# Reading the interface of a minibinder for a truncated hemoglobin

The target, a group 1 truncated hemoglobin from Alphaproteobacteria: MEKTLYIKYGSRVTSGMAECLYDRLLEDPELAPFFDGVDIDRLREHVADFLSMLTGGPNLYRGRNLREAHADFNISRDHFEKVMGHIARAATELAIEADDITTIATAIRTYEDDVVSG

The starting binder, 73 residues long: RKLSPESRELFSEAALSVFKDIVYRGRLKSLEEALEVFEELRRRGGYSEEVEKAIEEVIRVMKENKEEFEKVF

This is the structural model for those sequences.
């Protein structure tokens, strides 16, 4: 009975989440300044790829590891928590079930030390 | 850019979902590039049986219908 989340939701849990998340992040005045001068399309690609990996799908990551991809963002632990809130809201908007959101969030937290730099 | 209704019917729902996701995320521009990417994903392996079967189906369908899928890109 273990359908992978990637198959269950398809692109909603990869590109859909990445797009909705960044729409929310850019509207958040505490987080939006981190993205000044940043190629948002590339960030969306990296986040979608990360979410694919976390949900059992293919990783298209081409030659850069996850830590290097986030090295340019000085993400504090407080900002990480705000981002986690936006992730939960984005997943809810995409009709991802609550238990599945919890699964995804738990997986993301195992990478907290790879993302938080400040 | 868009899959025609006829092309969509060539895939199971799982394979269609994987195809659309990877083509979009990878910004794949040609059938040749798509085959290269999906073959690499298959070679990596390590996915659940469900995902591996979907990848194999995408590759098979594209190879069996090359003229149709050249139009997608």
């Amino acid at each position: 009975m273990e359908k992978t989340l990637y198959i269950k939701y398809g692109s909603r849990v990869t590109s859909g989440m990445a797009e909705c998340l960044y729409d929310r992040l850019l509207e958040d005045p505490e987080l939006a300044p981190f993205f000044d001068g940043v190629d948002i399309d590339r960030l969306r690609e990296h986040v979608a790829d990360f979410l694919s990996m976390l949900t059992g799908g293919p990783n298209l990551y081409r030659g850069r590891n996850l830590r290097e991809a986030h090295a340019d963002f000085n993400i504090s632990r407080d900002h990480f928590e705000k981002v986690m809130g936006h992730i939960a809201r984005a997943a809810t908007e995409l009709a991802i079930e609550a238990d599945d959101i919890t699964t995804i969030a738990t997986a993301i937290r195992t990478y907290e030390d790879d993302v938080v730099s400040g | 850019r868009k899959l025609s209704p006829e092309s969509r019917e060539l895939f199971s729902e799982a394979a269609l979902s994987v195809f659309k996701d990877i083509v979009y995320r990878g910004r794949l521009k040609s059938l040749e590039e798509a085959l290269e990417v999906f073959e690499e994903l298959r070679r990596r392996g390590g996915y659940s049986e469900e995902v591996e079967k979907a990848i194999e189906e995408v590759i098979r369908v594209m190879k069996e219908n090359k003229e149709e899928f050249e139009k997608v890109f």

The target site combines helical residues (Y6, I7, S11, T14, S15, E19, E45, A48, D49, S52) with loop residues (K3, T4, G10, G56 through L60, R62). The binder faces it with helix 2, parts of helices 3 and 4, and the loops between them.

All structures and binding effects here are computed, and none has been tested by experiment. Every mutation is in the binder, and each mutant is compared with the template, the best design up to that point.

## Mutant 1

What does S17->I, in helix 2, do to binding?

Prediction: The mutant binds more tightly and becomes the template. Serine only grazes target G10 and S11, whereas isoleucine rests against target I7. The gain probably comes from adding nonpolar surface around I7, which binder A14 and V51 also touch.

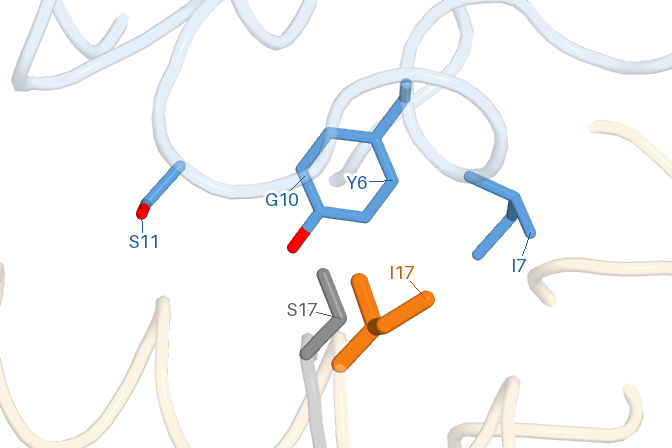
S17->I near target Y6, I7, G10 and S11, with the old side chain gray, the new one orange and target residues blue. The close-ups each come from a single predicted structure, whose polar contacts are dashed; the description keeps to bonds found in a majority of the models.

## Mutant 2

How does S48->P, in the loop before helix 4, fare?

Prediction: The modelled interface improves, and the proline is carried forward. Its ring sits against target T4 and G56, which serine hardly reaches. Proline also restricts the backbone, so it may steady the loop as well as fill space.

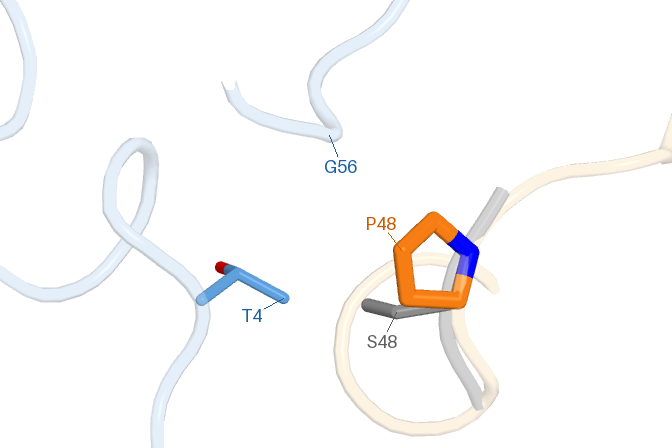
S48->P beside target T4 and G56.

## Mutant 3

What follows from Y24->L in helix 2?

Prediction: This mutant scores far below the template. Tyrosine lies against target S15 and hydrogen-bonds to target E19. Leucine, shorter and without a hydroxyl, only brushes S15 and cannot make that bond, which likely explains the drop. The salt bridge from binder E13 to target K3 also disappears.

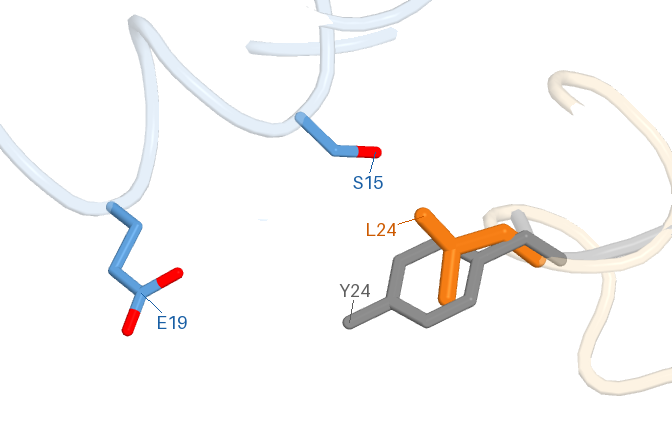
Y24->L with target S15 and E19.

## Mutant 4

What is the effect of the charge reversal E13->K in helix 2?

Prediction: Binding is expected to weaken, so E13 stays. Glutamate pairs with target K3, while lysine finds no lasting partner and may be repelled by it. Elsewhere, binder Y47 gains contact with target G57, but binder Y24 loses its hydrogen bond to target E19.

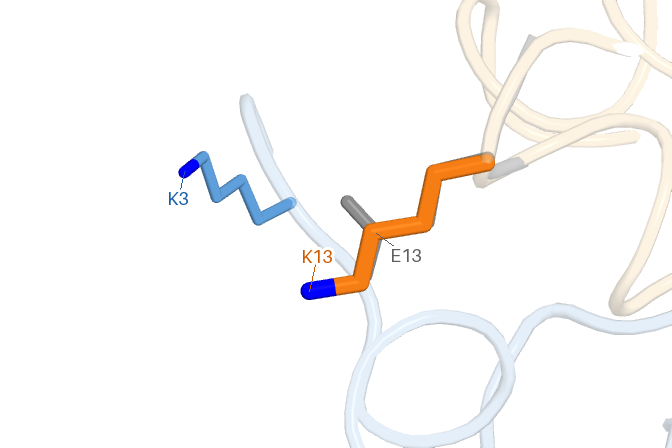
E13->K near target K3.

## Mutant 5

What about E13->D at the same position?

Prediction: The score is essentially unchanged, and the template stands. The shorter aspartate also loses the salt bridge to target K3, so that bridge appears dispensable. Lysine's penalty therefore probably stems from its positive charge or the accompanying changes.

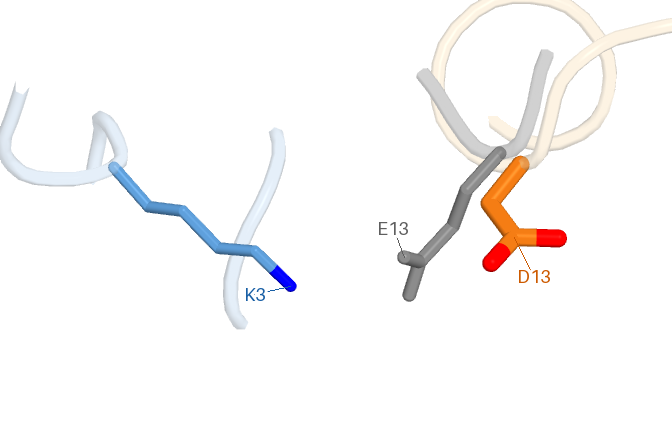
E13->D near target K3.

## Mutant 6

How does D21->N, in helix 2, compare with the template?

Prediction: It is far inferior by the score and is dropped. Aspartate hydrogen-bonds to target Y6 and T14 and nestles against Y6. The mutant cannot be placed reliably on the target, so its contacts are unknown. Asparagine is nearly the same size, suggesting that these target hydroxyls favor a charged hydrogen-bond acceptor.

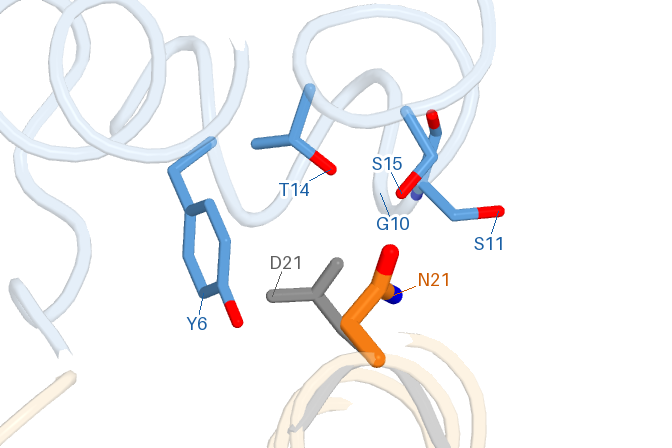
D21->N, laid onto the template's pose, with target Y6, G10, S11, T14 and S15.

## Mutant 7

What happens with R25->K in helix 2?

Prediction: The modelled interface deteriorates sharply, and arginine stays. Arginine forms a salt bridge with target D49 and hydrogen-bonds to target S52 and the P58 backbone. Lysine keeps only the bridge, so the broad guanidinium group seems to matter beyond its charge. Binder E13, A14 and Y24 also lose contacts, although R27 and Y47 gain some.

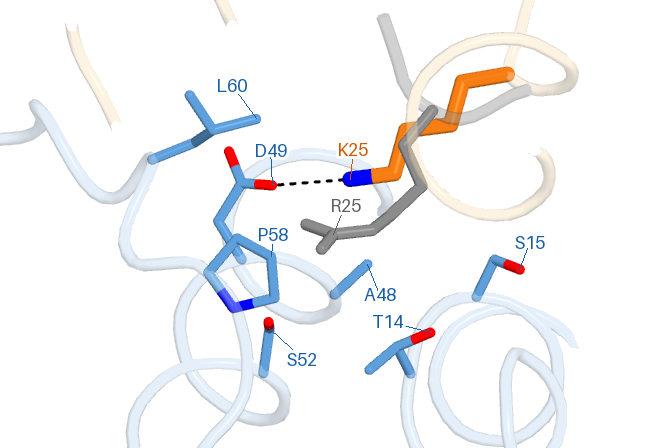
R25->K among target A48, D49, S52, P58 and L60.

## Mutant 8

What does K63->R, in helix 4, do?

Prediction: The mutant scores level with the template and is not adopted. Neither side chain makes lasting contact with the target, and the charge is preserved, so the interface has little reason to respond.

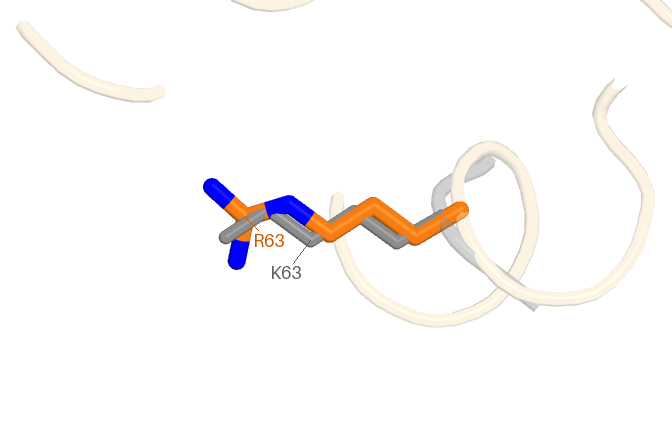
K63->R, with no target residue close enough to be drawn.

## Mutant 9

How does I17->L, in helix 2, turn out?

Prediction: Much weaker binding is expected, and isoleucine is retained. Leucine still meets target I7 and adds G10, while binder E13 loses its apparently dispensable bridge to target K3. These contacts do not explain so large a drop. Isoleucine's branching close to the backbone may simply fit this spot better.

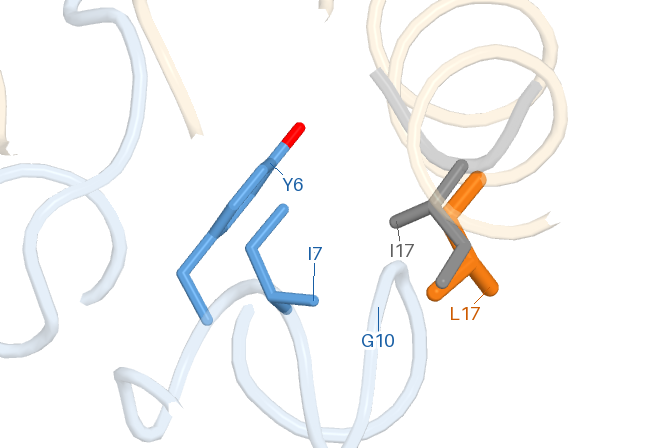
I17->L beside target Y6, I7 and G10.

## Mutant 10

What comes of S4->T, in a loop near the binder's N terminus?

Prediction: The score barely moves, and the template is kept. Neither serine nor threonine engages the target steadily here, so the extra methyl group has nothing to add to the interface.

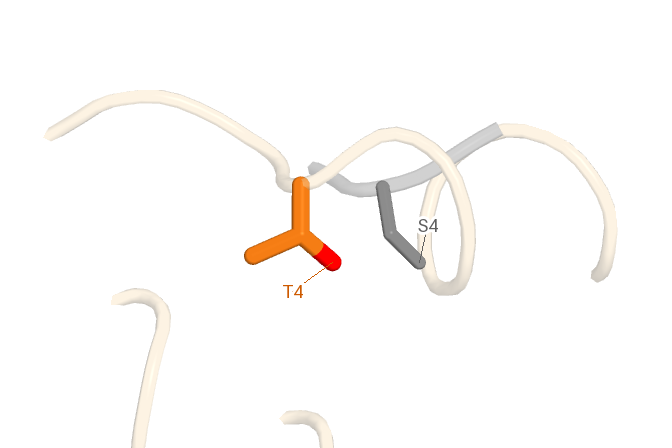
S4->T, with no target residue near enough to show.

## Mutant 11

What is the result of R25->L/G26->L/E50->R, in helices 2 and 4?

Prediction: The mutant falls far below the template and is discarded. No dependable binding arrangement emerges. Leucine cannot make R25's polar bonds, and position 26 gains bulk beside target L60. The charge also reverses at binder E50, which touches target K3 and I7 and hydrogen-bonds to the T4 backbone. Any of these could contribute.

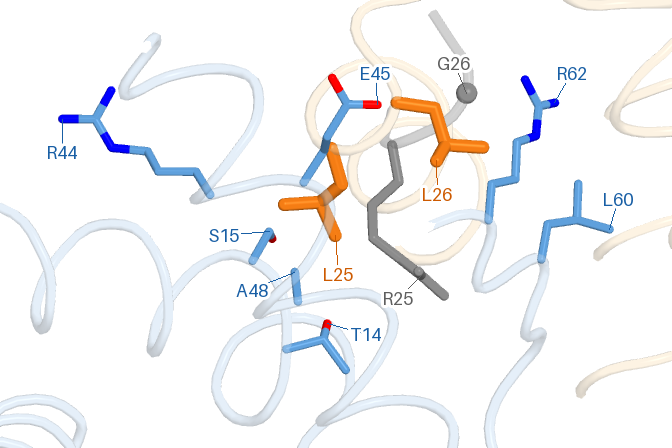
R25->L/G26->L near target E45, A48, L60 and R62.

## Mutant 12

What does R25->L do by itself?

Prediction: It binds far more weakly, leaving the template in place. Leucine leans on target E45, D49 and L60, but the bonds to D49, S52 and the P58 backbone are gone. The binder shifts, and its Y24 loses the hydrogen bond to target E19. A nonpolar group apparently suits this acidic patch poorly, and this mutation alone could account for mutant 11's low score.

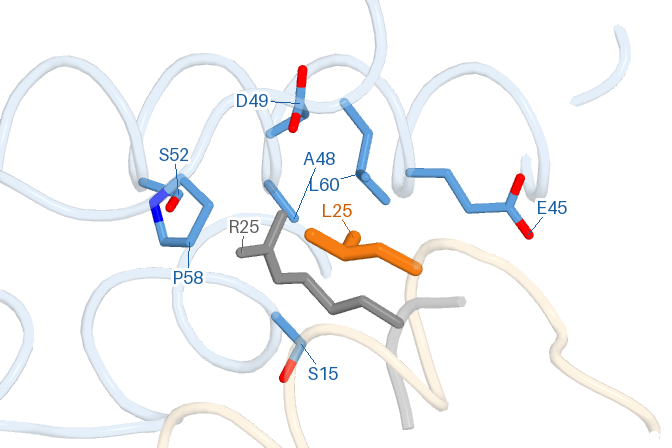
R25->L among target E45, D49, S52, P58 and L60.

## Mutant 13

How does R25->K/L41->A/V51->L, spread over helices 2, 3 and 4, perform?

Prediction: The modelled interface worsens greatly, and none of the three is kept. Lysine again holds only target D49. Alanine keeps target L60 but loses P58, and L51 trades target I7 for Y6, G57 and P58. Binder V37, R44 and Y47 gain contacts along the target loop, while A14 and Y24 lose theirs. R25->K is very costly alone, so the other two mutations cannot be judged.

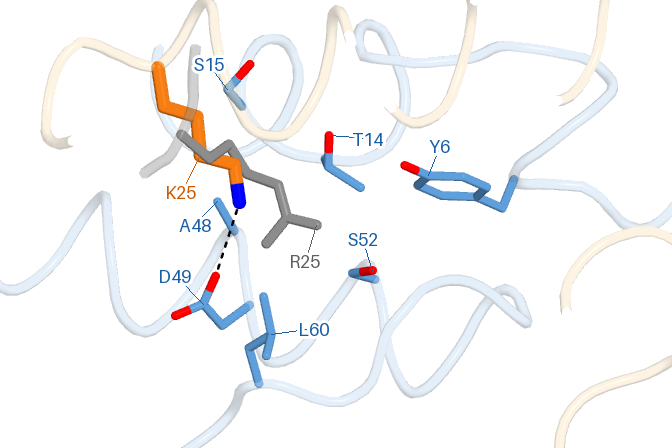
R25->K from this triple mutant, with target D49, S52 and L60.

## Mutant 14

What follows from I17->W/R27->S/L41->F, in helix 2, the next loop and helix 3?

Prediction: This combination is far inferior by the score and is set aside. Tryptophan spreads over target Y6, I7, G10 and S11 and hydrogen-bonds to the Y6 backbone. Serine gives up R27's salt bridge to target E45, while phenylalanine keeps the contacts with target P58 and L60. Among other changes, binder D21 loses its bond to target T14, and Y24 leaves target S15. The large ring may displace helix 2, but no single mutation is isolated.

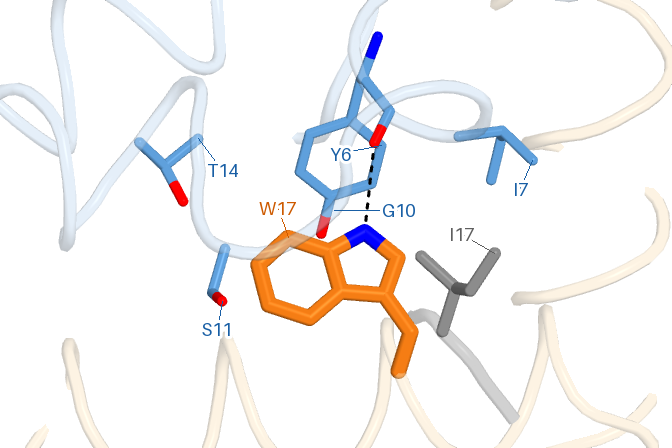
I17->W with target Y6, I7, G10, S11 and T14.

## Mutant 15

What is the effect of R25->S/K29->A/L41->I, in helix 2, the next loop and helix 3?

Prediction: Binding is expected to weaken greatly, so the template stands. Serine loses all of R25's contacts, position 29 stays clear of the target, and isoleucine still meets target P58 and L60. Binder R27 picks up target D49 but comes near the like-charged target R62, and binder A14 and Y24 lose their contacts. Given the single mutants at position 25, losing arginine is the likeliest cause.

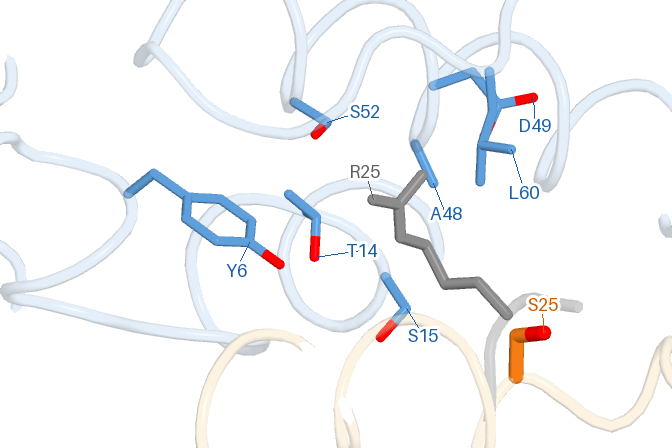
R25->S near target D49, S52 and L60.

## Mutant 16

How does L3->I/G26->A/Y47->W, in the N-terminal loop, helix 2 and the loop after helix 3, fare?

Prediction: The modelled interface improves, and all three enter the template. Tryptophan keeps tyrosine's contact with target P58 and extends to N59. Binder R44 also gains packing and a hydrogen bond with N59, while E13 loses its bridge to target K3. Position 3 stays off the target, and alanine, like glycine, only skims target L60. Better coverage of the target loop is a plausible cause, though alanine may also stabilize helix 2, and the contributions cannot be separated.

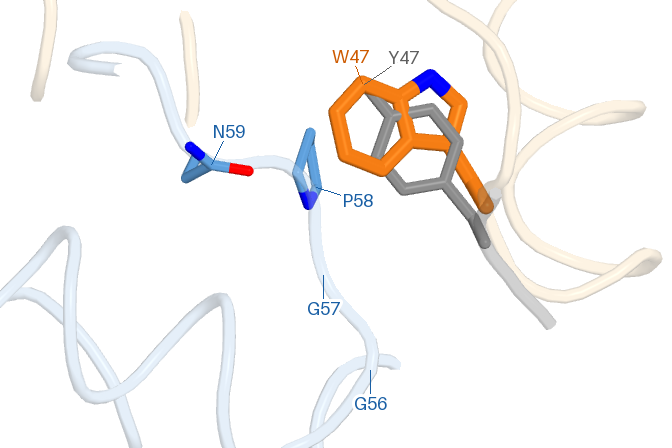
Y47->W beside target G56, G57, P58 and N59.

## Mutant 17

What comes of R25->F/R44->H/V51->L, in helices 2, 3 and 4?

Prediction: The mutant scores far below the template and is not kept. Its placement on the target is too uncertain to read contacts from. Phenylalanine cannot reproduce R25's polar bonds, histidine may fall short of R44's bonds to target N59, and leucine enlarges the side chain beside target I7. The result fits the other replacements of R25 without proving that position responsible.

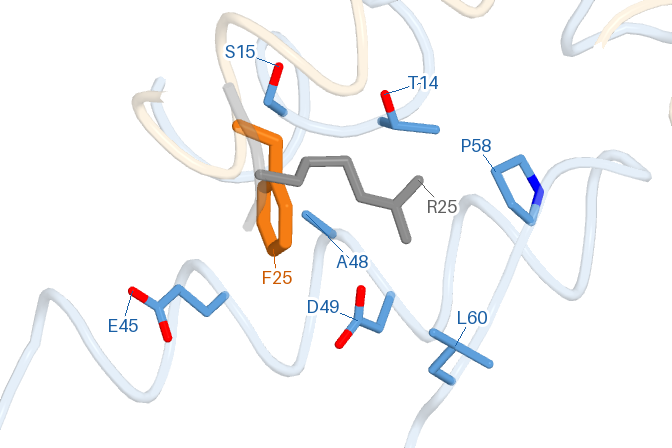
R25->F near target E45, A48, D49, P58 and L60.

## Mutant 18

What does V23->Y/L28->A/K53->E, in helix 2, the next loop and helix 4, do?

Prediction: It binds much more weakly, and the template is unchanged. None of these positions holds a steady target contact before or after, and the only loss is between binder V18 and target Y6. That hardly explains the size of the drop. The mutations may disturb the binder's own fold and thus how it presents helix 2.

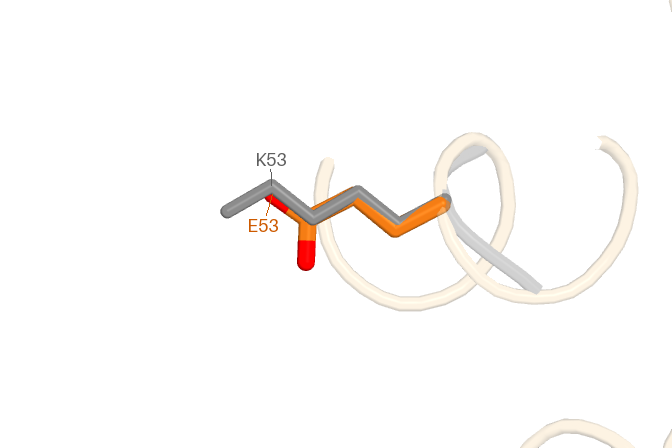
K53->E, with no target residue within drawing range.

## The final design

Mutant 16 is the best overall: RKISPESRELFSEAALIVFKDIVYRARLKSLEEALEVFEELRRRGGWPEEVEKAIEEVIRVMKENKEEFEKVF

It carries L3->I/S17->I/G26->A/Y47->W/S48->P, scores far above the starting binder and has a confidently modelled interface.

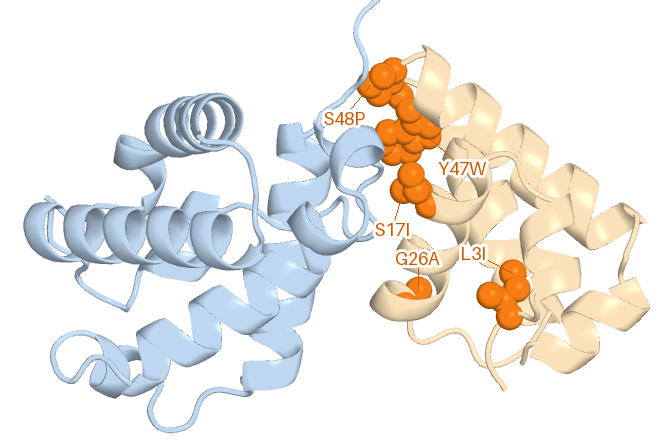
The final complex, with the target pale blue, the binder pale orange and side chains that differ from the start as orange spheres.

## What this target wants from a binder

The predictions favor a precise set of polar groups on binder helix 2. Position 21 needs aspartate for target Y6 and T14, position 24 tyrosine for target S15 and E19, and position 25 arginine for target D49, S52 and the P58 backbone.

Around them, the models favor well-fitted nonpolar side chains. Isoleucine at 17 joins binder A14 and V51 against target I7, and proline at 48 covers target T4 and G56. Binder I22, L41, R44 and W47 line the target's P58 to L60 loop, and binder R27 and E40 pair with target E45 and R62, though none of these six is tested alone.

The predictions argue against replacing R25 or Y24, against even the close substitutions D21->N and I17->L, and against lysine at 13. Conservative changes at binder positions 4 and 63 appear neutral, but drastic changes off the interface can carry a large predicted cost.